Nanobody mutations against a Megasphaera VRR-NUC domain protein

The site on this VRR-NUC domain-containing protein from Megasphaera poses a mixed chemical problem. Leucine, isoleucine and phenylalanine side chains on its helices and strands lie beside glutamines, arginines and an aspartate-rich tail. A binder has to cover the nonpolar surface while finding partners for the polar groups that it takes out of water.

Target sequence: MDILEKEVEKYLVQYAHKNNILTYKLVSPGNSGVPDRIFVNRDGTVRFVEVKAPGKKPRPLQQSVFAKLANHNQPVLIIDTKGDAQLFIDQFRGGDDAV

Starting nanobody (VHH) sequence: QVQLVESGGGVVQAGGSLRLSCAASGSTDGIDTYAWYRQAPGNVRRLVAAIRVANGSTNYEDSVRGRFTISRDNAENTVSLQMNSLKPEDTAIYYCNVAQFTGWPTRMRSSWGQGTQVTVSS

Structure prediction before any mutation:
């Protein structure tokens, strides 16, 4: 993992925890190319996220898996900067008016 | 691109109320979240409130919870911020924001308004 990618992921995970958002690494044994992480907020919204170093694209195998997910209404969100990670988490948290 | 136009800012006495409005136009497909941010002099821009399109879920900065209410009008692609019990600390430029999930591979695209000034005097 690129050092810049690791820094983005570390920030994203730490900030998610501060905002009561669950996140896990996603692993599918025998199936390459799944997204890096899943995020779940307090209102039950789920988001798949791929963390990349700034400006990097997913590998071709990853893009194939991401296309399948998008066809099931679960687009994988690419995050490659701390700024975008912050914006994502700030807005992804929810449930202030949920039960 | 989404074009965002804010309105409703102004000068008000402490304890007063203002209602901000933001109209979204242009390529409005894929909007996930409407939000209001604010930036006080010498500070970074910070989230005030957000509302998710799919389920109407809201979140608020702690200092405004109970005083501010974000709401959305689906028919007019507008988002509003009702600001009650205003304090001098609420003085800032308020920015409308939309987050769209667009493109391939999908990225979050943020669009910002030009901002509207809110000034709360003692």
């Amino acid at each position: 993992m690129d050092i810049l990618e690791k820094e983005v992921e570390k920030y994203l995970v730490q900030y998610a925890h501060k905002n009561n958002i669950l996140t896990y690494k996603l692993v599918s044994p025998g199936n390459s190319g799944v997204p890096d992480r899943i995020f779940v907020n307090r209102d039950g919204t789920v988001r798949f996220v791929e963390v990349k170093a700034p400006g990097k694209k997913p590998r071709p195998l990853q893009q194939s898996v991401f296309a399948k997910l998008a066809n099931h209404n679960q687009p994988v969100l690419i995050i490659d900067t701390k700024g975008d990670a912050q914006l994502f988490i700030d807005q992804f948290r929810g449930g202030d008016d949920a039960v | 691109q989404v074009q965002l136009v804010e309105s409703g800012g102004g000068v008000v006495q402490a304890g007063g109320s203002l209602r901000l409005s933001c109209a979204a136009s242009g390529s409005t497909d894929g909007i996930d979240t409407y939000a209001w941010y604010r930036q006080a002099p010498g500070n970074v821009r910070r989230l005030v409130a957000a509302i998710r399109v799919a389920n109407g879920s809201t979140n608020y900065e702690d200092s405004v919870r109970g005083r501010f209410t974000i709401s959305r009008d689906n028919a007019e692609n507008t988002v509003s911020l009702q600001m009650n019990s205003l304090k001098p600390e609420d003085t800032a430029i308020y920015y409308c924001n939309v987050a769209q999930f667009t493109g391939w591979p999908t990225r979050m695209r943020s669009s910002w308004g030009q901002g509207t000034q809110v000034t709360v005097s003692s």

All structures and outcomes here come from computation, and none from experiment. Numbering is sequential along each chain and follows no antibody scheme. Each candidate mutates the working design, the best nanobody so far, and is compared with it.

Candidate 1. G56H+A99H+P105Q is expected to reduce affinity sharply. In CDR3, His99 reaches target Leu87 and hydrogen-bonds to target Gln91, which alanine only grazes. Gln105, however, loses the proline's contact with target Pro58 and Ile78. His56 stays peripheral, while its CDR2 neighbours lose hydrogen bonds. These losses may outweigh the gain at 99.

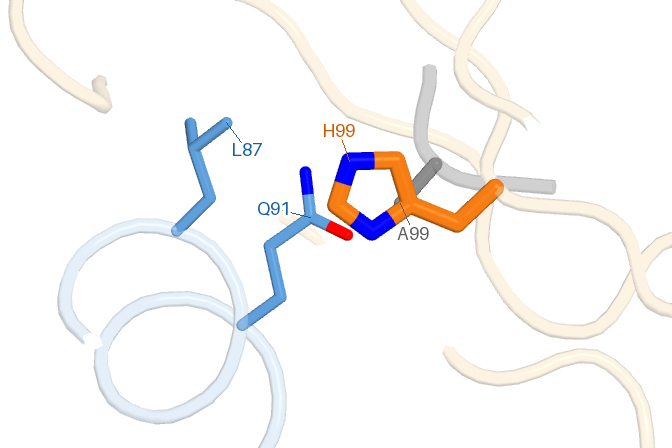
A99H beside target Leu87 and Gln91, with the old side chain gray, the new one orange and target residues blue. In every panel, a dashed line is a polar contact in that particular model; the text goes by what most predictions agree on, which may be fewer bonds.

Candidate 2. For T33N+A99S+F101D, the predicted effect is strongly negative. Phe101 in CDR3 lies against target Arg47 and Leu77, whereas aspartate forms a salt bridge with Arg47 and abandons the leucine. Ser99 adds a hydrogen bond to target Gln91, and Asn33 keeps the threonine's contact there. Exposed polar bonds, which compete with water, probably repay little of the lost hydrophobic cover.

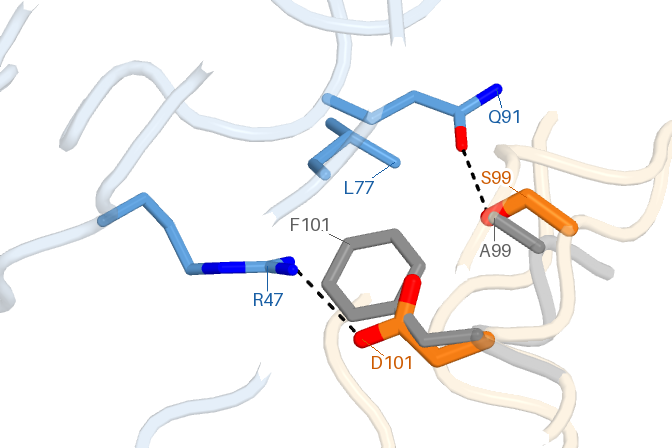
F101D and A99S with target Arg47, Leu77 and Gln91.

Candidate 3. R52Y+G56H+F101L ranks far lower. Tyr52 in CDR2 hydrogen-bonds along the target backbone from Gln91 to Gly94, but gives up the arginine's salt bridge with target Asp43. Leu101 only brushes the residues that phenylalanine covers, and His56 makes no lasting contact. Binder Ser57 and Asn59 also lose hydrogen bonds, so the cost cannot be assigned to one mutation.

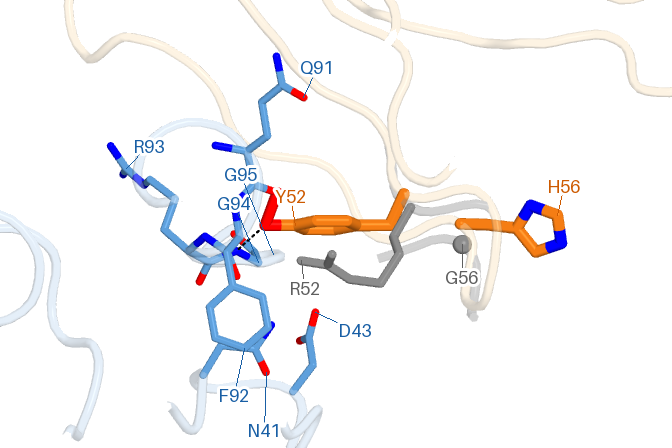
R52Y and G56H, with target Asn41, Asp43 and Gln91 through Gly95.

Candidate 4. R52M+P105N is expected to hurt badly. Met52 trades the arginine's salt bridge and hydrogen bonds for nonpolar contact with target Thr45 and Phe92. Asn105 leaves target Pro58 and Ile78 and merely skims Gln63. CDR2 also loses nearby hydrogen bonds, and either mutation could be responsible for the drop.

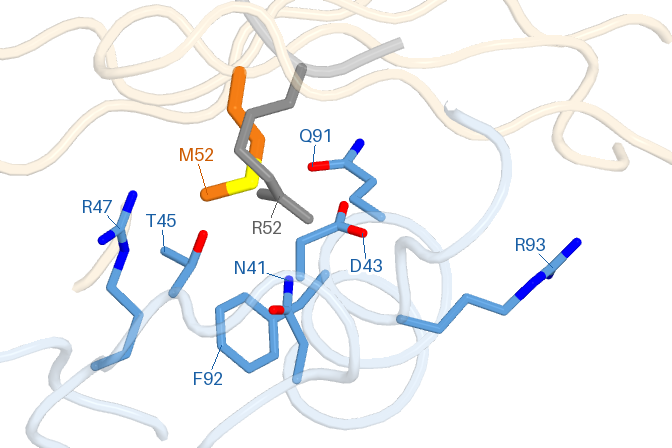
R52M among target residues including Asp43, Thr45 and Phe92.

Candidate 5. With D32N+T33F in CDR1, the design ranks lower. Neutral Asn32 loses the aspartate's salt bridge with target Arg47. The larger Phe33 spreads from target Gln91 onto Asp90, while binder Tyr37 moves its hydrogen bond from Gln91 to Asp90. Removing the charge pair is a plausible cost, though the ring may contribute.

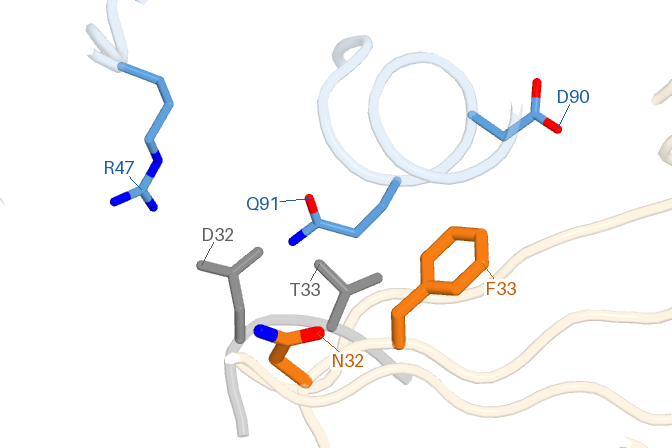
T33F and D32N near target Arg47, Asp90 and Gln91.

Candidate 6. T58E+T106P has a large negative predicted effect. Thr58 in CDR2 hydrogen-bonds to Asp96 and Asp97 in the target's tail. Glutamate loses those bonds, perhaps because it brings a negative charge to an already acidic stretch. Pro106 in CDR3 keeps the backbone hydrogen bond with target Ile78 but loses the threonine's contact with target Pro75.

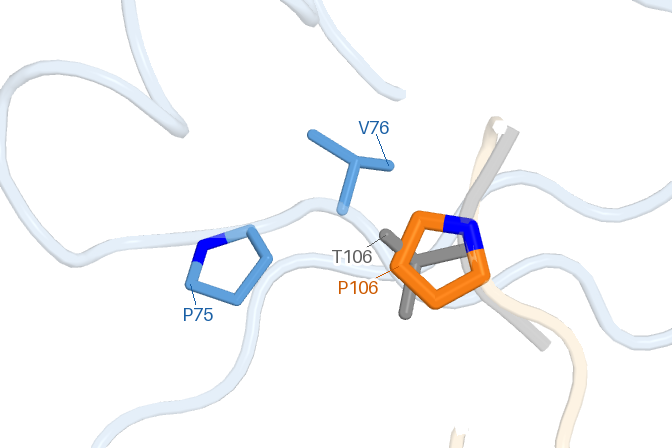
T106P beside target Pro75 and Val76.

Candidate 7. R52L+A99L is expected to enhance affinity, and it becomes the working design. Leu52 gives up the salt bridge with target Asp43 and settles against target Thr45 and Phe92. Leu99 reaches target Leu87, which alanine does not, and binder Ser57 gains a hydrogen bond to target Asn41. Burying more nonpolar surface is the likely benefit. Methionine at 52 touches the same residues in candidate 4, so the difference may lie in leucine's shape or in the accompanying mutations.

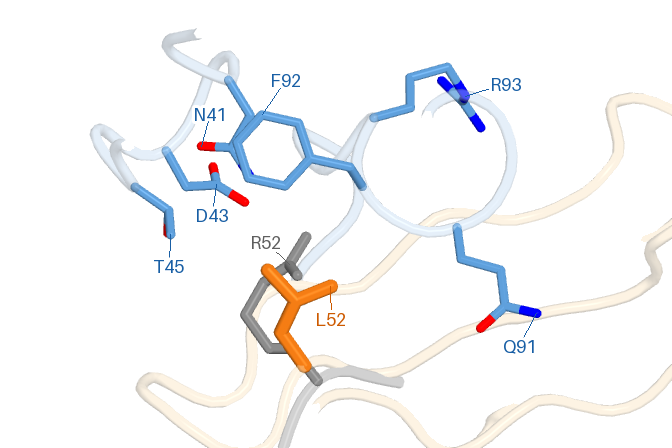
R52L with target residues including Asp43, Thr45 and Phe92.

Candidate 8. A54E+P105G leaves predicted affinity about the same, and the working design stands. Glu54 in CDR2 forms a salt bridge with target Arg47, where alanine has no regular contact. Gly105 loses most of the proline's contact with target Pro58 and Ile78, and the backbone hydrogen bond to Ile78 passes from binder Thr106 to Met108. Gain and loss may cancel, or both may be small.

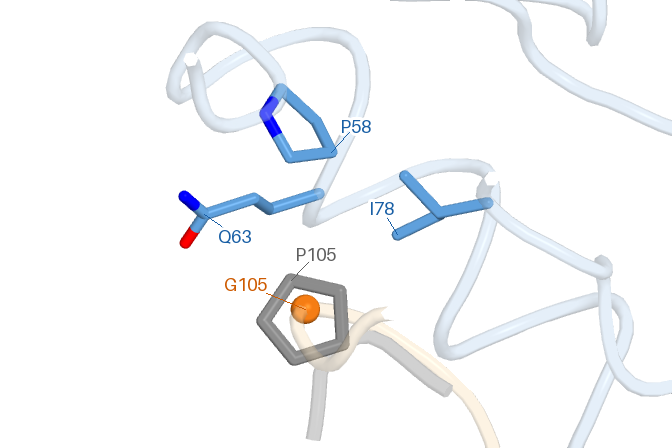
P105G near target Pro58, Gln63 and Ile78.

Candidate 9. A steep fall in affinity is expected from L52V+L99M+S110Y. The shorter Val52 no longer reaches target Thr45 or Phe92, and Met99 loses the leucine's contact with target Leu87. Tyr110 in CDR3 does gain Leu87 and a hydrogen bond to the backbone of target Phe88. That apparently fails to replace the two leucines, suggesting that fit matters as well as hydrophobicity.

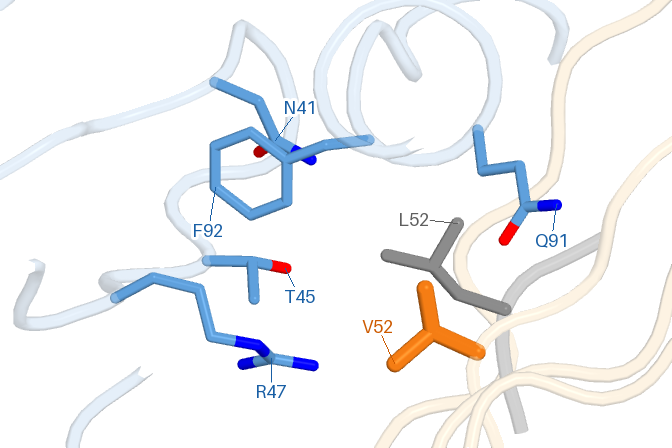
L52V with target residues including Thr45, Arg47 and Phe92.

Candidate 10. The predicted effect of Y34M+T102I is neutral, so neither is kept. Position 34 in CDR1 and position 102 in CDR3 make no persistent contact with the target before or after. Hydrophobic side chains probably offer little where they have no target surface to cover.

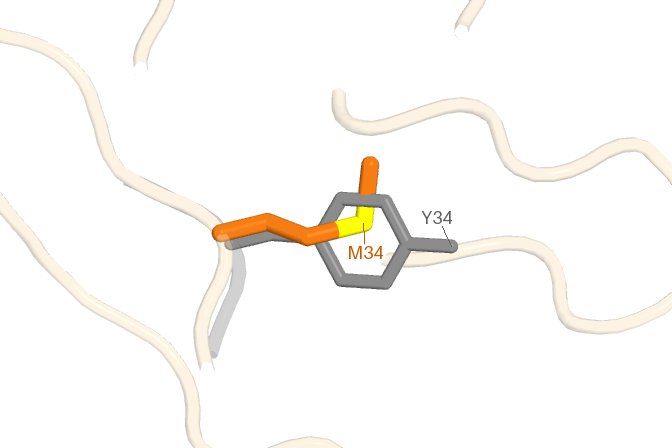
Y34M, with no target residue close enough to be drawn.

Candidate 11. T33S+A54E+M108L ranks higher, and all three mutations carry forward. Ser33 hydrogen-bonds to target Gln91, which threonine only leans against, and Glu54 again pairs with target Arg47. Leu108 in CDR3 keeps the methionine's contact with target Leu77 and Asp84 but releases Leu87 and Phe88. The new polar pairings may explain the gain, although none of these mutations is tested alone.

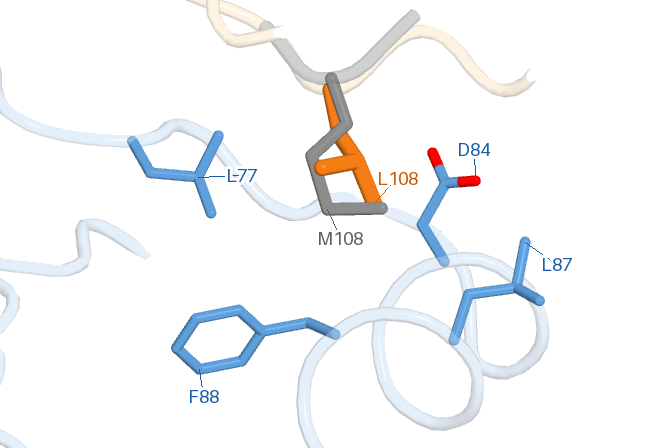
M108L with target Leu77, Asp84, Leu87 and Phe88.

Candidate 12. W104P+P105G is expected to help, and the pair joins the working design. Trp104 spans target Gln63, Phe66 and Ala67, whereas proline touches only Ala67. Gly105 largely withdraws from target Pro58, Gln63 and Ile78. These shrinking contacts do not explain the improvement. A proline-glycine pair often favors a tight turn, which might let the nanobody seat differently, and binder Tyr37 does gain contact with target Leu87 and Asp90.

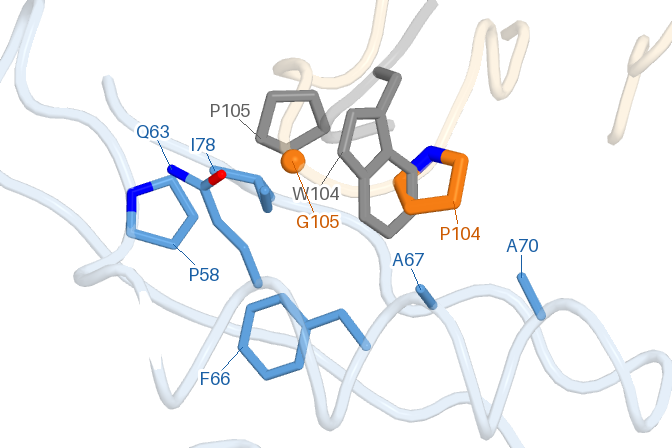
W104P and P105G with target residues including Gln63, Phe66, Ala67 and Ile78.

Candidate 13. The predicted effect of P104Q+L108F is negative. Gln104 loses the proline's contact with target Ala67. Phe108 keeps target Leu77 and Ile79 and adds Phe88, but lacks the backbone hydrogen bond that Leu108 now makes with target Ile78. Binder Leu99 also loses contact with Phe88. The ring may crowd this patch, or the loop may suffer without its proline.

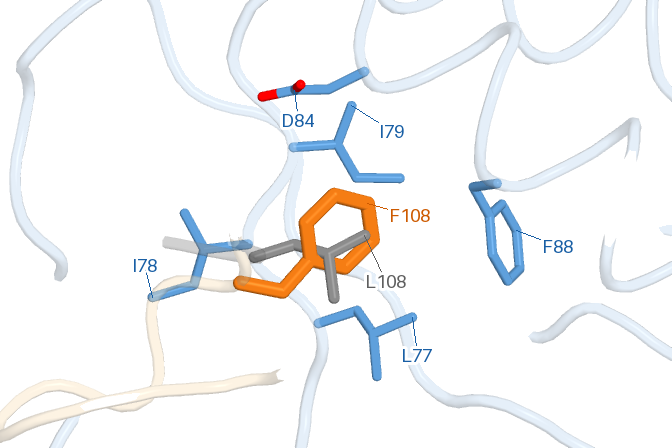
L108F with target Leu77, Ile78, Ile79, Asp84 and Phe88.

Candidate 14. F101L+G105I ranks about level, and the working design is unchanged. Leu101 keeps the phenylalanine's contact with target Pro75 and Leu77 while losing Ala70. Ile105 reaches target Gln63, which glycine does not. Leucine seems adequate at 101 in this setting, unless the isoleucine is masking a loss.

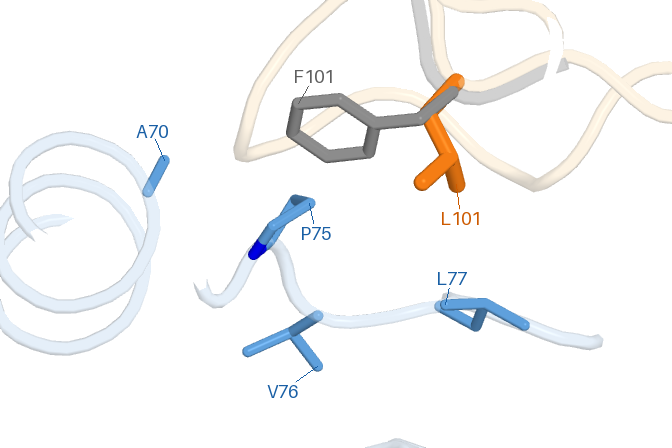
F101L with target Ala70, Pro75, Val76 and Leu77.

Candidate 15. L108M+S110T is expected to make little difference and is not adopted. Met108 preserves the leucine's contacts, including the backbone hydrogen bond with target Ile78, and adds target Asp84. Thr110 sits closer to target Leu87 than serine does, while binder Tyr37 trades target Asp90 for Gln91. These conservative changes appear to exchange contacts of similar worth.

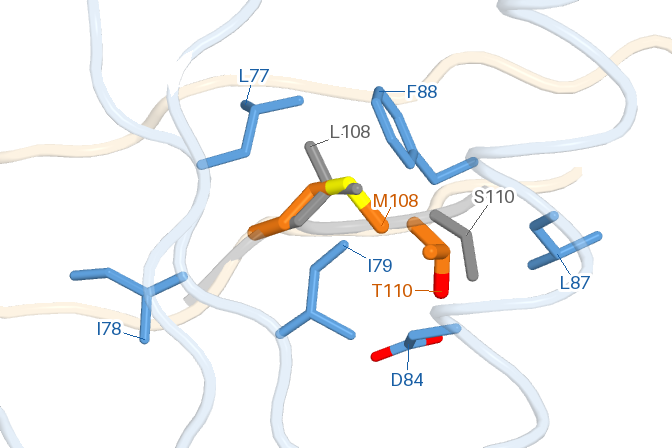
L108M and S110T with target Leu77 through Ile79, Asp84, Leu87 and Phe88.

Candidate 16. Y34K+N97Y ranks much lower and is dropped. Lys34, like the tyrosine before it, only grazes target Gln91. At the base of CDR3, Tyr97 replaces the asparagine's hydrogen bond to Gln91 with bulk against target Leu87 and Gln91, and binder Tyr37 loses contact with target Asp90. The ring probably crowds this spot, though an effect of the lysine cannot be excluded.

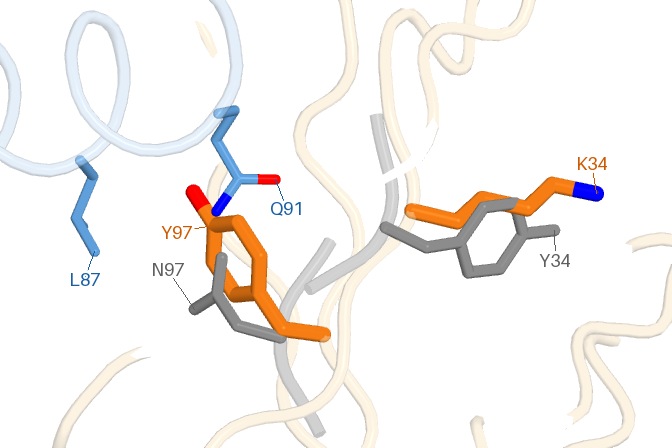
N97Y and Y34K beside target Leu87 and Gln91.

The best design overall is candidate 12, which carries T33S+R52L+A54E+A99L+W104P+P105G+M108L. It ranks far above the starting nanobody, and its interface is predicted with confidence.

Final sequence: QVQLVESGGGVVQAGGSLRLSCAASGSTDGIDSYAWYRQAPGNVRRLVAAILVENGSTNYEDSVRGRFTISRDNAENTVSLQMNSLKPEDTAIYYCNVLQFTGPGTRLRSSWGQGTQVTVSS

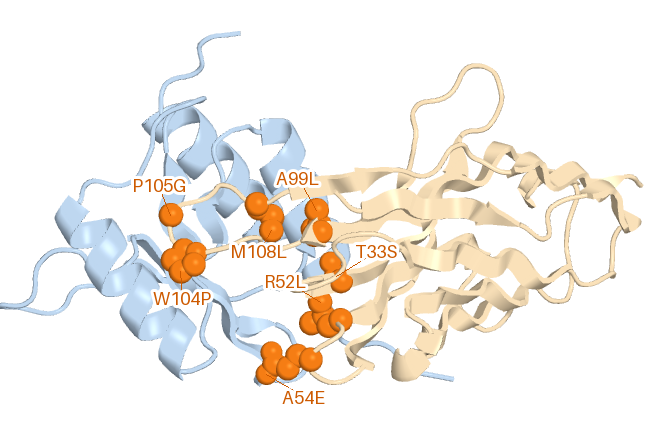
The final complex, with the target pale blue, the binder pale orange and side chains that differ from the start as orange spheres.

The predictions favor well-fitted nonpolar side chains over this target's hydrophobic surface. Binder Leu52 covers target Thr45 and Phe92, and Leu99 covers Leu87 and Phe88, with framework Tyr37 and Trp112 also meeting Leu87. Around target Leu77, phenylalanine or leucine serves at binder position 101 and leucine or methionine at 108, whose backbone pairs with target Ile78. Proline suits binder position 104, and 105 appears tolerant of both glycine and isoleucine.

For the polar groups, the predictions favor compact or oppositely charged partners. Binder Ser33 and Asn97 hydrogen-bond to target Gln91, and binder Asp32 and Glu54 pair with target Arg47. Binder Thr58 and Arg65 hold the tail at target Asp96, while binder Arg107 pairs with target Asp84.

Since mutations are always combined, the cautions are inferences. The predictions disfavor designs with aromatic bulk at binder positions 33, 97 or 108, an acid at 58 or 101, no charge at 32, or a side chain too short to reach the target at 52. An added hydrogen bond or salt bridge is not by itself a sign of higher predicted affinity, especially when it comes with a loss of nonpolar contact.